Researcher: The target is a metal-sensitive transcriptional regulator from a Bacillota bacterium: MTQINEHLNLKDEQVRKDLIQRLKRVEGQIRGIQNMIETGRSCDELLMQLAAAKAAVVNVAMTVLASETCRCLETSDMSNPNVNAVSDRLAQVFRKFS

The starting minibinder is: SISAAERRLLLLFVGIVEYNFENGFTEDAKAALKRLASTHPVARKLQDALGDDDKFEEALEEVKEELQ

Here is the predicted structure of the unmutated complex.
């Protein structure tokens, strides 16, 4: 029922580019973790790298949430009941990542 | 007074900013705060306290209390 914008922050090319670059770094972290498993690194080292990769993904999510929340505050007609639904959905997503 | 919808969005924004304070501000989060500060006093208080951790913690508690 609640609809978050189907396209990510479409008019701000710099935000989009930055998010993609952060995700490319996460790809590198994941590849490093795969190599650690293949070469038999310690469980402690592996778990620390998994925690770092998780933190990097959460950081991307928080950037998206900040962008969408800020956009709603800047552009929405607060008397529109759809704003309530969007705010509830964004809060639900925020709780999953915090 | 602000609408319930605006209050909820501002509380959410404050929660996201608090997360960034605890885990490291990204440049995107700082830019969002600066942009919102031009039109929202809650965001202005937080932006004005950036760079001083004690003041920022006080500002966070103050704006949360104001929005409740």
């Amino acid at each position: 029922m609640t609809q978050i914008n189907e396209h990510l922050n479409l008019k701000d090319e710099q935000v989009r580019k930055d998010l993609i670059q952060r995700l490319k770094r996460v790809e590198g972290q994941i590849r490093g973790i795969q190599n650690m498993i293949e070469t038999g690194r310690s469980c402690d080292e592996l778990l620390m790298q998994l925690a770092a990769a998780k933190a990097a993904v959460v950081n991307v999510a928080m950037t998206v949430l900040a962008s969408e929340t800020c956009r709603c505050l800047e552009t929405s007609d607060m008397s529109n009941p759809n704003v309530n639904a969007v705010s509830d959905r964004l809060a639900q997503v925020f709780r999953k990542f915090s | 007074s602000i609408s319930a919808a605006e209050r909820r969005l501002l509380l959410l924004f404050v929660g996201i900013v608090e997360y960034n304070f605890e885990n490291g501000f990204t440049e995107d989060a700082k830019a969002a705060l600066k942009r919102l500060a031009s039109t929202h006093p809650v965001a202005r208080k937080l932006q004005d306290a950036l760079g001083d951790d004690d003041k920022f913690e006080e500002a966070l508690e103050e704006v949360k209390e104001e929005l409740q």

Modeller: Every structure and outcome here is computed, and none is measured.

Researcher: Does changing the binder's leucine 12 to alanine improve the fit?

Modeller: No, predicted binding worsens greatly. Leu12, in helix 1, rests against target Thr69, Leu90, Ala91 and Phe94. Alanine probably leaves a gap, and no reliable pose emerges.

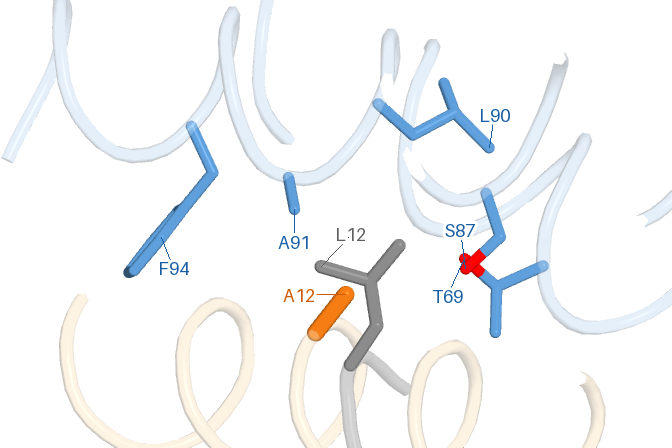
Leucine 12 to alanine, old side chain gray and new orange, with target residues including Leu90 and Phe94 in blue. Dashes in these pictures mark polar contacts in a single prediction; some don't hold up in repeat predictions, and the text doesn't count them.

Researcher: What does leucine 9 to arginine, with leucine 12 to glutamate, do to predicted affinity?

Modeller: Lowers it sharply, leaving no dependable pose. Leu9 normally nestles among target Cys72, Leu73, Met78 and Ser87, so both edits put charge into largely nonpolar surroundings, which is probably costly.

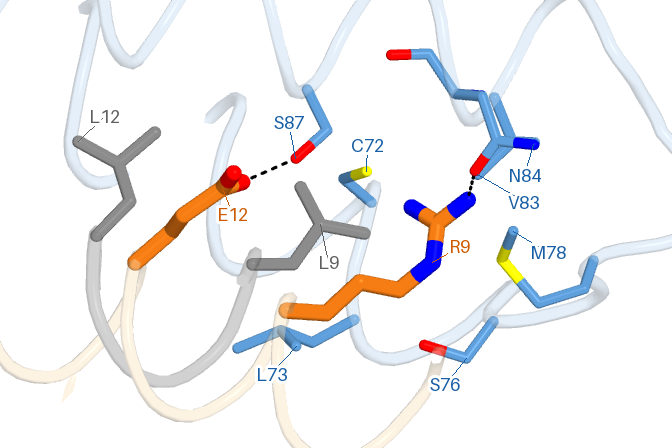
Leucine 9 to arginine and leucine 12 to glutamate, with target Cys72, Leu73 and Met78.

Researcher: Weaker or stronger: glutamate 6 to aspartate plus phenylalanine 13 to isoleucine?

Modeller: Much weaker, in the prediction. The original helix 1 residues touch target Met78 and Thr69, respectively. The mutant's placement is uncertain, so contacts cannot separate the edits.

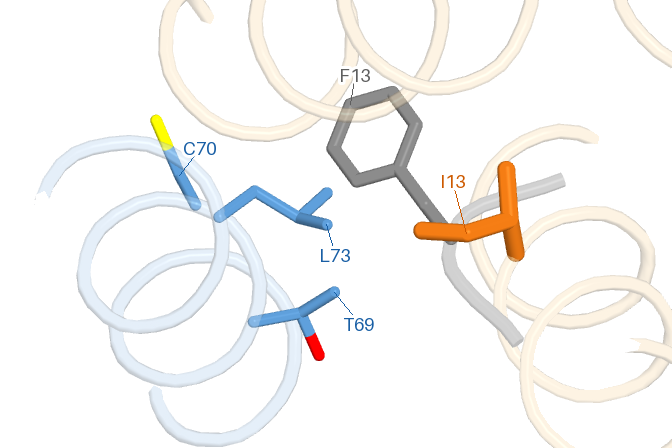
Phenylalanine 13 to isoleucine, with target Thr69, Cys70 and Leu73.

Researcher: What would you expect from alanine 5 to glutamine and arginine 35 to lysine?

Modeller: Expect roughly unchanged binding. Gln5 lies against target Met78, Val83 and Asn84, which alanine only grazes. In helix 2, Lys35 touches target Cys70 and Glu74 but loses arginine's salt bridge. The effects may cancel, and neither edit is kept.

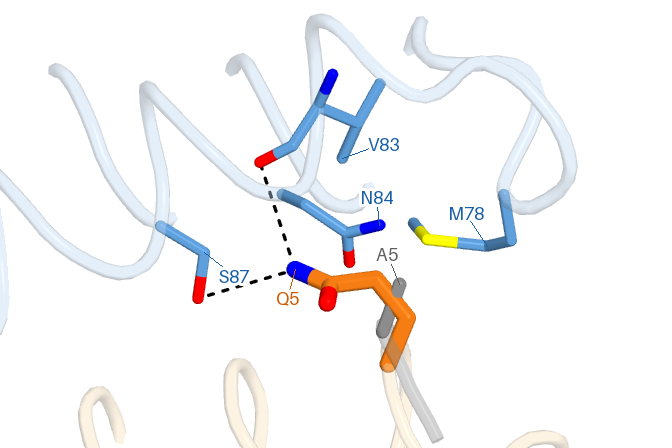
Alanine 5 to glutamine, with target Met78, Val83 and Asn84.

Researcher: Which way would binding move with leucine 12 to glutamine, tyrosine 19 to arginine, alanine 32 to lysine and histidine 40 to valine?

Modeller: Steeply downward, as modelled, with no credible pose. Polar replacements may disrupt Leu12's patch and Tyr19's contact with target Val58 and Met62, though no edit is isolated.

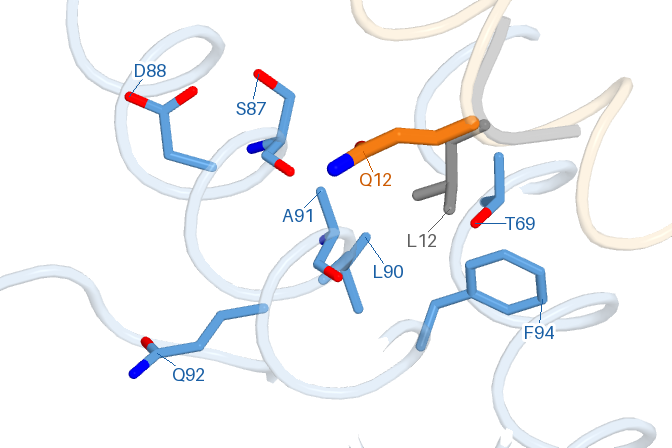
Leucine 12 to glutamine, overlaid on the earlier pose, with target Leu90, Ala91 and Phe94.

Researcher: Evaluate alanine 5 to glycine, glutamate 6 to glutamine, isoleucine 16 to arginine and alanine 32 to isoleucine: better, worse or equivalent?

Modeller: A far worse predicted binder, without a settled pose. Ile16 in helix 1 meets target Leu65, Ala66 and Phe94. Arginine plausibly suits that greasy patch poorly, but the other edits may contribute.

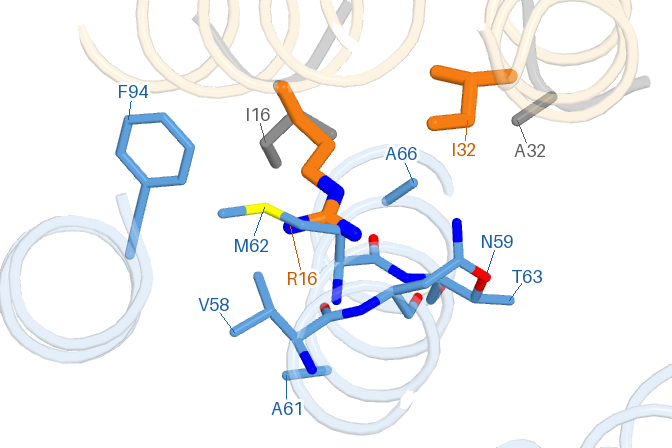
Isoleucine 16 to arginine and alanine 32 to isoleucine, overlaid on the earlier pose, with target Met62, Ala66 and Phe94.

Researcher: Does the fit improve with arginine 8 to threonine, glycine 15 to methionine, tyrosine 19 to isoleucine and arginine 35 to asparagine?

Modeller: No, predicted binding worsens. Met15 and Ile19 reach target Phe94, but binder positions 8, 28 and 35 lose their salt bridges to target Asp88, Arg22 and Glu74, perhaps outweighing the added packing.

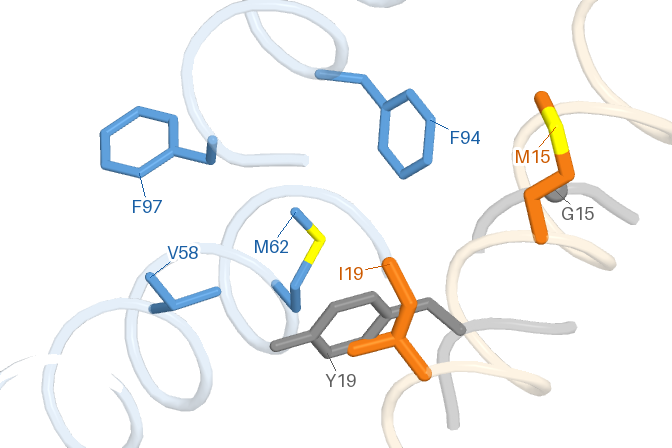
Tyrosine 19 to isoleucine and glycine 15 to methionine, with target Met62 and Phe94.

Researcher: What happens to affinity with glutamate 6 to methionine, leucine 9 to methionine, phenylalanine 13 to aspartate and isoleucine 16 to glutamate?

Modeller: Computed affinity plunges, and the binder cannot be placed reliably. Burying acids where Phe13 meets target Thr69 and Ile16 meets target Leu65 and Phe94 is a possible cause.

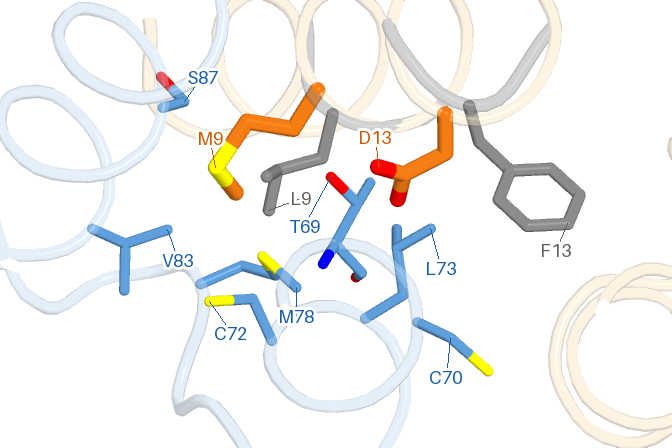
Leucine 9 to methionine and phenylalanine 13 to aspartate, overlaid on the earlier pose, with target Thr69 and Leu73.

Researcher: Weaker or stronger: leucine 12 to threonine with threonine 39 to lysine?

Modeller: Stronger, by prediction, making this the current lead. Thr12 retains only target Phe94, but position 39 in helix 2, previously without a steady partner, now hydrogen-bonds to the target's Glu74 backbone. Binder Arg8 also packs more extensively. Neither edit can take sole credit.

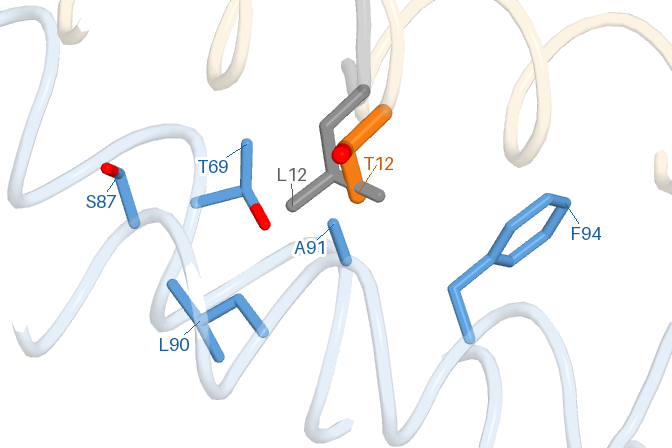
Leucine 12 to threonine, with target Thr69, Leu90 and Phe94.

Researcher: What would you expect from leucine 36 to glutamate on the current lead?

Modeller: Expect much weaker binding. Leu36 in helix 2 covers target Cys70 and Leu73. Glutamate instead hydrogen-bonds to target Ser67 and the pose shifts, suggesting that the nonpolar contact anchors this helix.

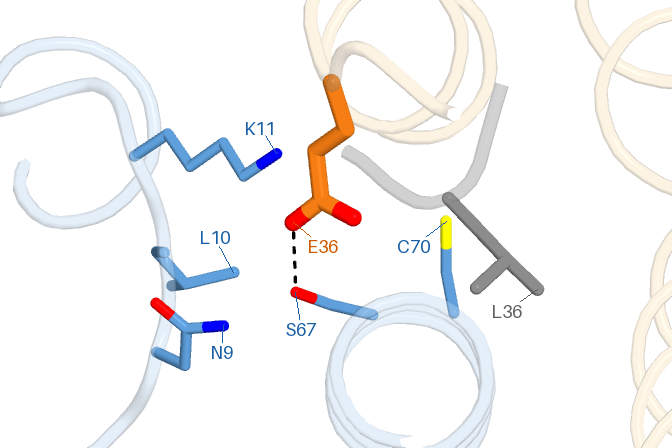
Leucine 36 to glutamate, with the old binder overlaid on the new pose near target Ser67 and Cys70.

Researcher: Which way would glutamate 6 to isoleucine and leucine 36 to alanine move predicted binding?

Modeller: Far downward. Ile6 only brushes target Met78, while Ala36 loses target Leu73 and scarcely reaches Cys70. This again suggests that position 36 needs nonpolar bulk, although both edits may matter.

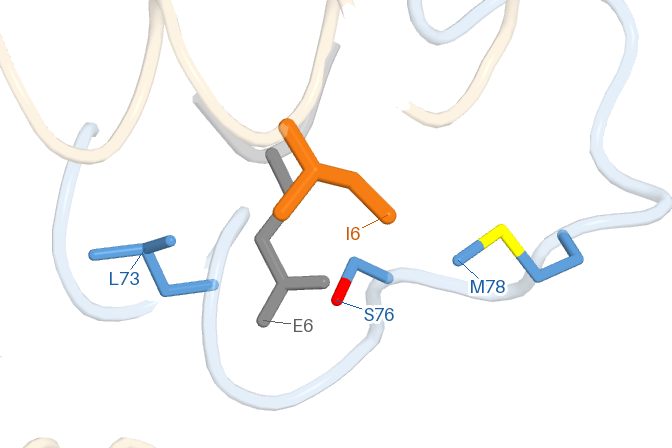
Glutamate 6 to isoleucine, with target Leu73, Ser76 and Met78.

Researcher: Evaluate arginine 8 to valine, leucine 9 to proline, phenylalanine 13 to tyrosine and glycine 15 to alanine.

Modeller: A much worse binder, as computed, with no trustworthy pose. Valine cannot reproduce Arg8's hydrogen bonds to target Asn84 and Ser87, and proline may distort helix 1 where Leu9 meets target Leu73.

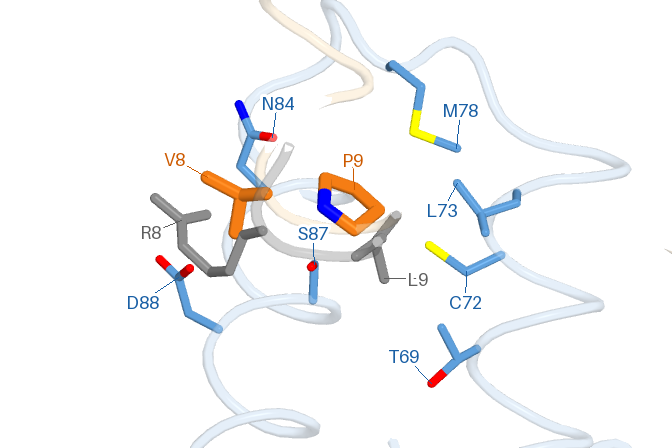
Leucine 9 to proline and arginine 8 to valine, with target Leu73, Asn84 and Asp88.

Researcher: Does glutamate 6 to aspartate alone improve the fit?

Modeller: Yes, predicted binding improves, and the edit is kept. Asp6 gives up target Met78 and hardly touches Leu73, so its own contacts explain little. Elsewhere, binder Phe13 moves from target Thr69 to Cys70, binder Phe25 gains target Asn59, and binder Asp28 escapes the like charge of target Asp18. In hindsight, Ile13 may explain the earlier paired loss, though the background differs.

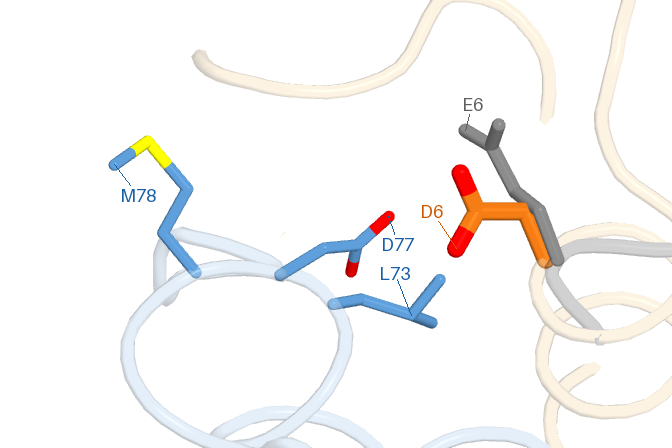
Glutamate 6 to aspartate, with target Leu73, Asp77 and Met78.

Researcher: What do arginine 8 to glutamine and aspartate 28 to asparagine do to predicted affinity?

Modeller: They lower it. Both amides make hydrogen bonds, but the salt bridges to target Asp88 and Arg22 vanish, and binder Leu9, Thr12 and Ile16 lose some packing. Either loss could matter.

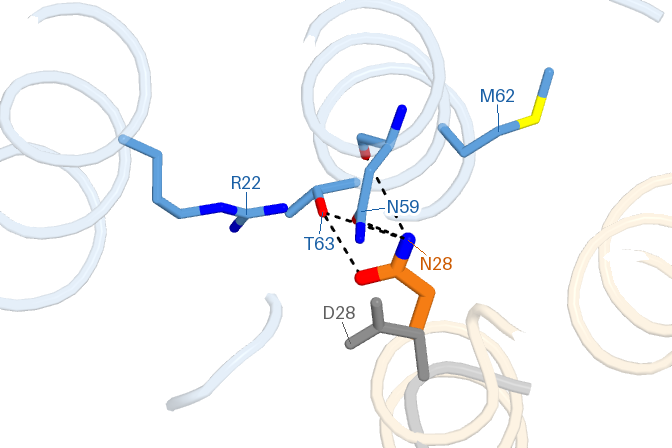
Aspartate 28 to asparagine, with target Arg22, Asn59 and Thr63.

Researcher: Weaker or stronger: tyrosine 19 to glutamine with phenylalanine 25 to tryptophan?

Modeller: Far weaker, as modelled. Position 19 leaves target Val58 and Met62 for Phe94 and Phe97, while loop position 25 leaves target Ala55 and Asn59 for Thr63 and Ala66. New hydrogen bonds apparently cannot replace the original rings' packing.

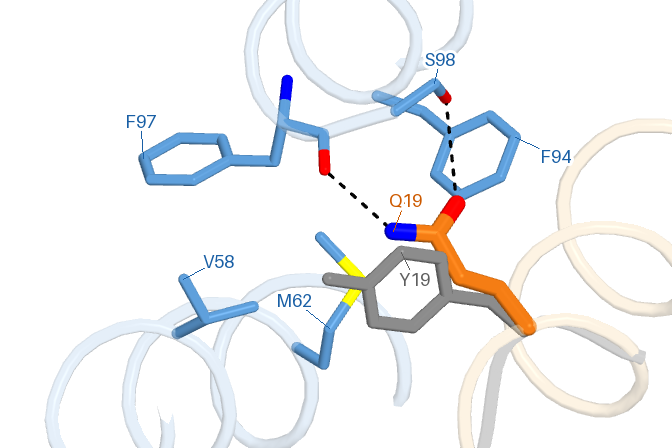
Tyrosine 19 to glutamine, with target Val58, Met62 and Phe97.

Researcher: What would you expect from isoleucine 2 to leucine, alanine 5 to valine, aspartate 6 to glutamine and histidine 40 to tyrosine?

Modeller: Expect stronger binding, so this becomes the current lead. Val5, Gln6 and Leu9 all gain contact with target Met78. Loop residue Tyr40 keeps histidine's contact with target Leu73 and adds a hydrogen bond to its backbone. Position 2 still has no steady partner. The gain belongs to the set.

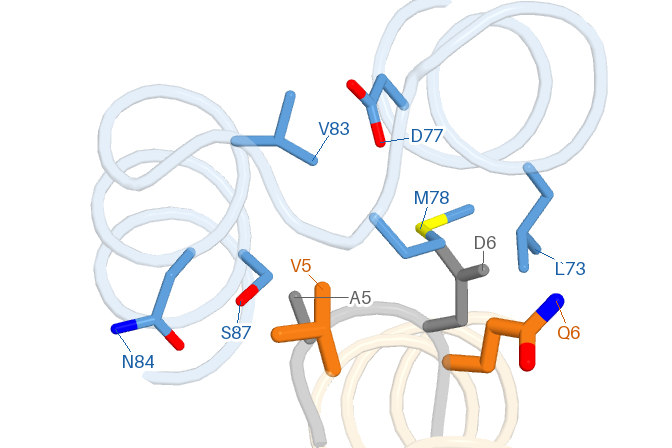
Alanine 5 to valine and aspartate 6 to glutamine, with target Met78 and Asn84.

Researcher: Which way would tyrosine 19 to methionine and tyrosine 40 to phenylalanine move predicted binding?

Modeller: Downward. Met19 still touches target Met62, and Phe40 target Leu73, but the hydrogen bonds to the target's Ala55 and Leu73 backbones disappear. One or both tyrosine hydroxyls probably help.

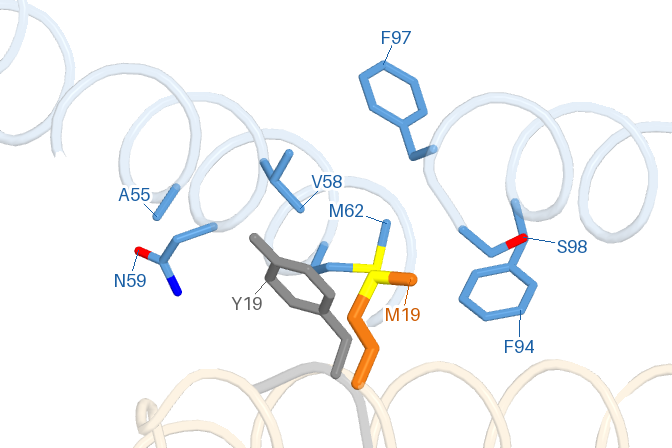
Tyrosine 19 to methionine, with target Ala55, Met62 and Phe94.

Researcher: Evaluate arginine 8 to threonine alone.

Modeller: Equivalent in predicted binding, so arginine stays. Threonine touches target Ser87 but drops the hydrogen bonds to Asn84 and Ser87. These seem dispensable in the current lead, where Arg8 already lacks its salt bridge.

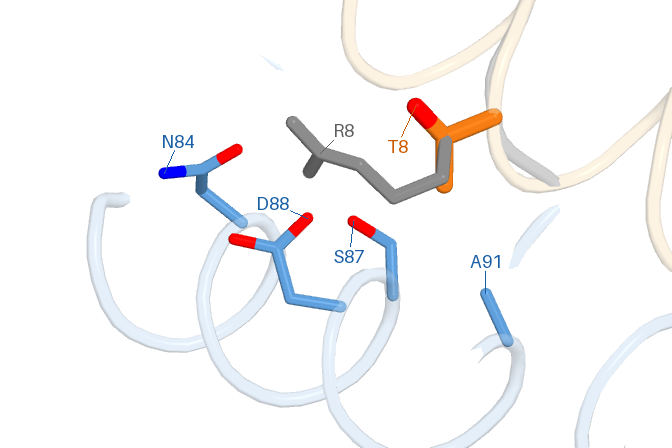
Arginine 8 to threonine, with target Asn84, Ser87 and Asp88.

Researcher: Which design is best overall?

Modeller: The current lead, predicted to bind far better than the start. It carries Leu2, Val5, Gln6, Thr12, Lys39 and Tyr40: SLSAVQRRLLLTFVGIVEYNFENGFTEDAKAALKRLASKYPVARKLQDALGDDDKFEEALEEVKEELQ

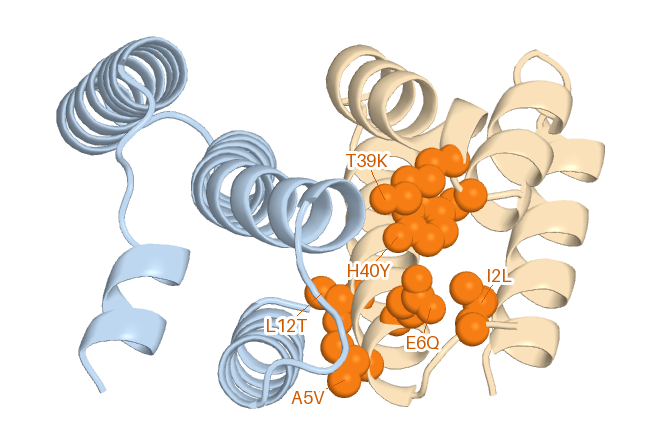
The final complex, target pale blue and binder pale orange, with side chains changed from the start as orange spheres.

Researcher: What does this target want from a binder?

Modeller: The predictions favor nonpolar bulk at binder Leu9, Phe13, Ile16 and Leu36, facing the target's Met62 to Leu73 stretch, Met78 and Phe94. Of these, only Leu36 is edited alone. Position 12 accepts leucine, or threonine alongside Lys39, but fares poorly as alanine.

Around that core, they favor Val5 and Gln6 against target Met78, Phe25 against target Ala55 and Asn59, and hydrogen bonds from Tyr19, Lys39 and Tyr40 to the target backbone. Binder Asp28 and Arg35 complement target Arg22 and Glu74, while Arg8 appears replaceable. They argue against putting charge or proline in the core, shrinking Leu36, or replacing the interface tyrosines, though much of that evidence comes from combined edits.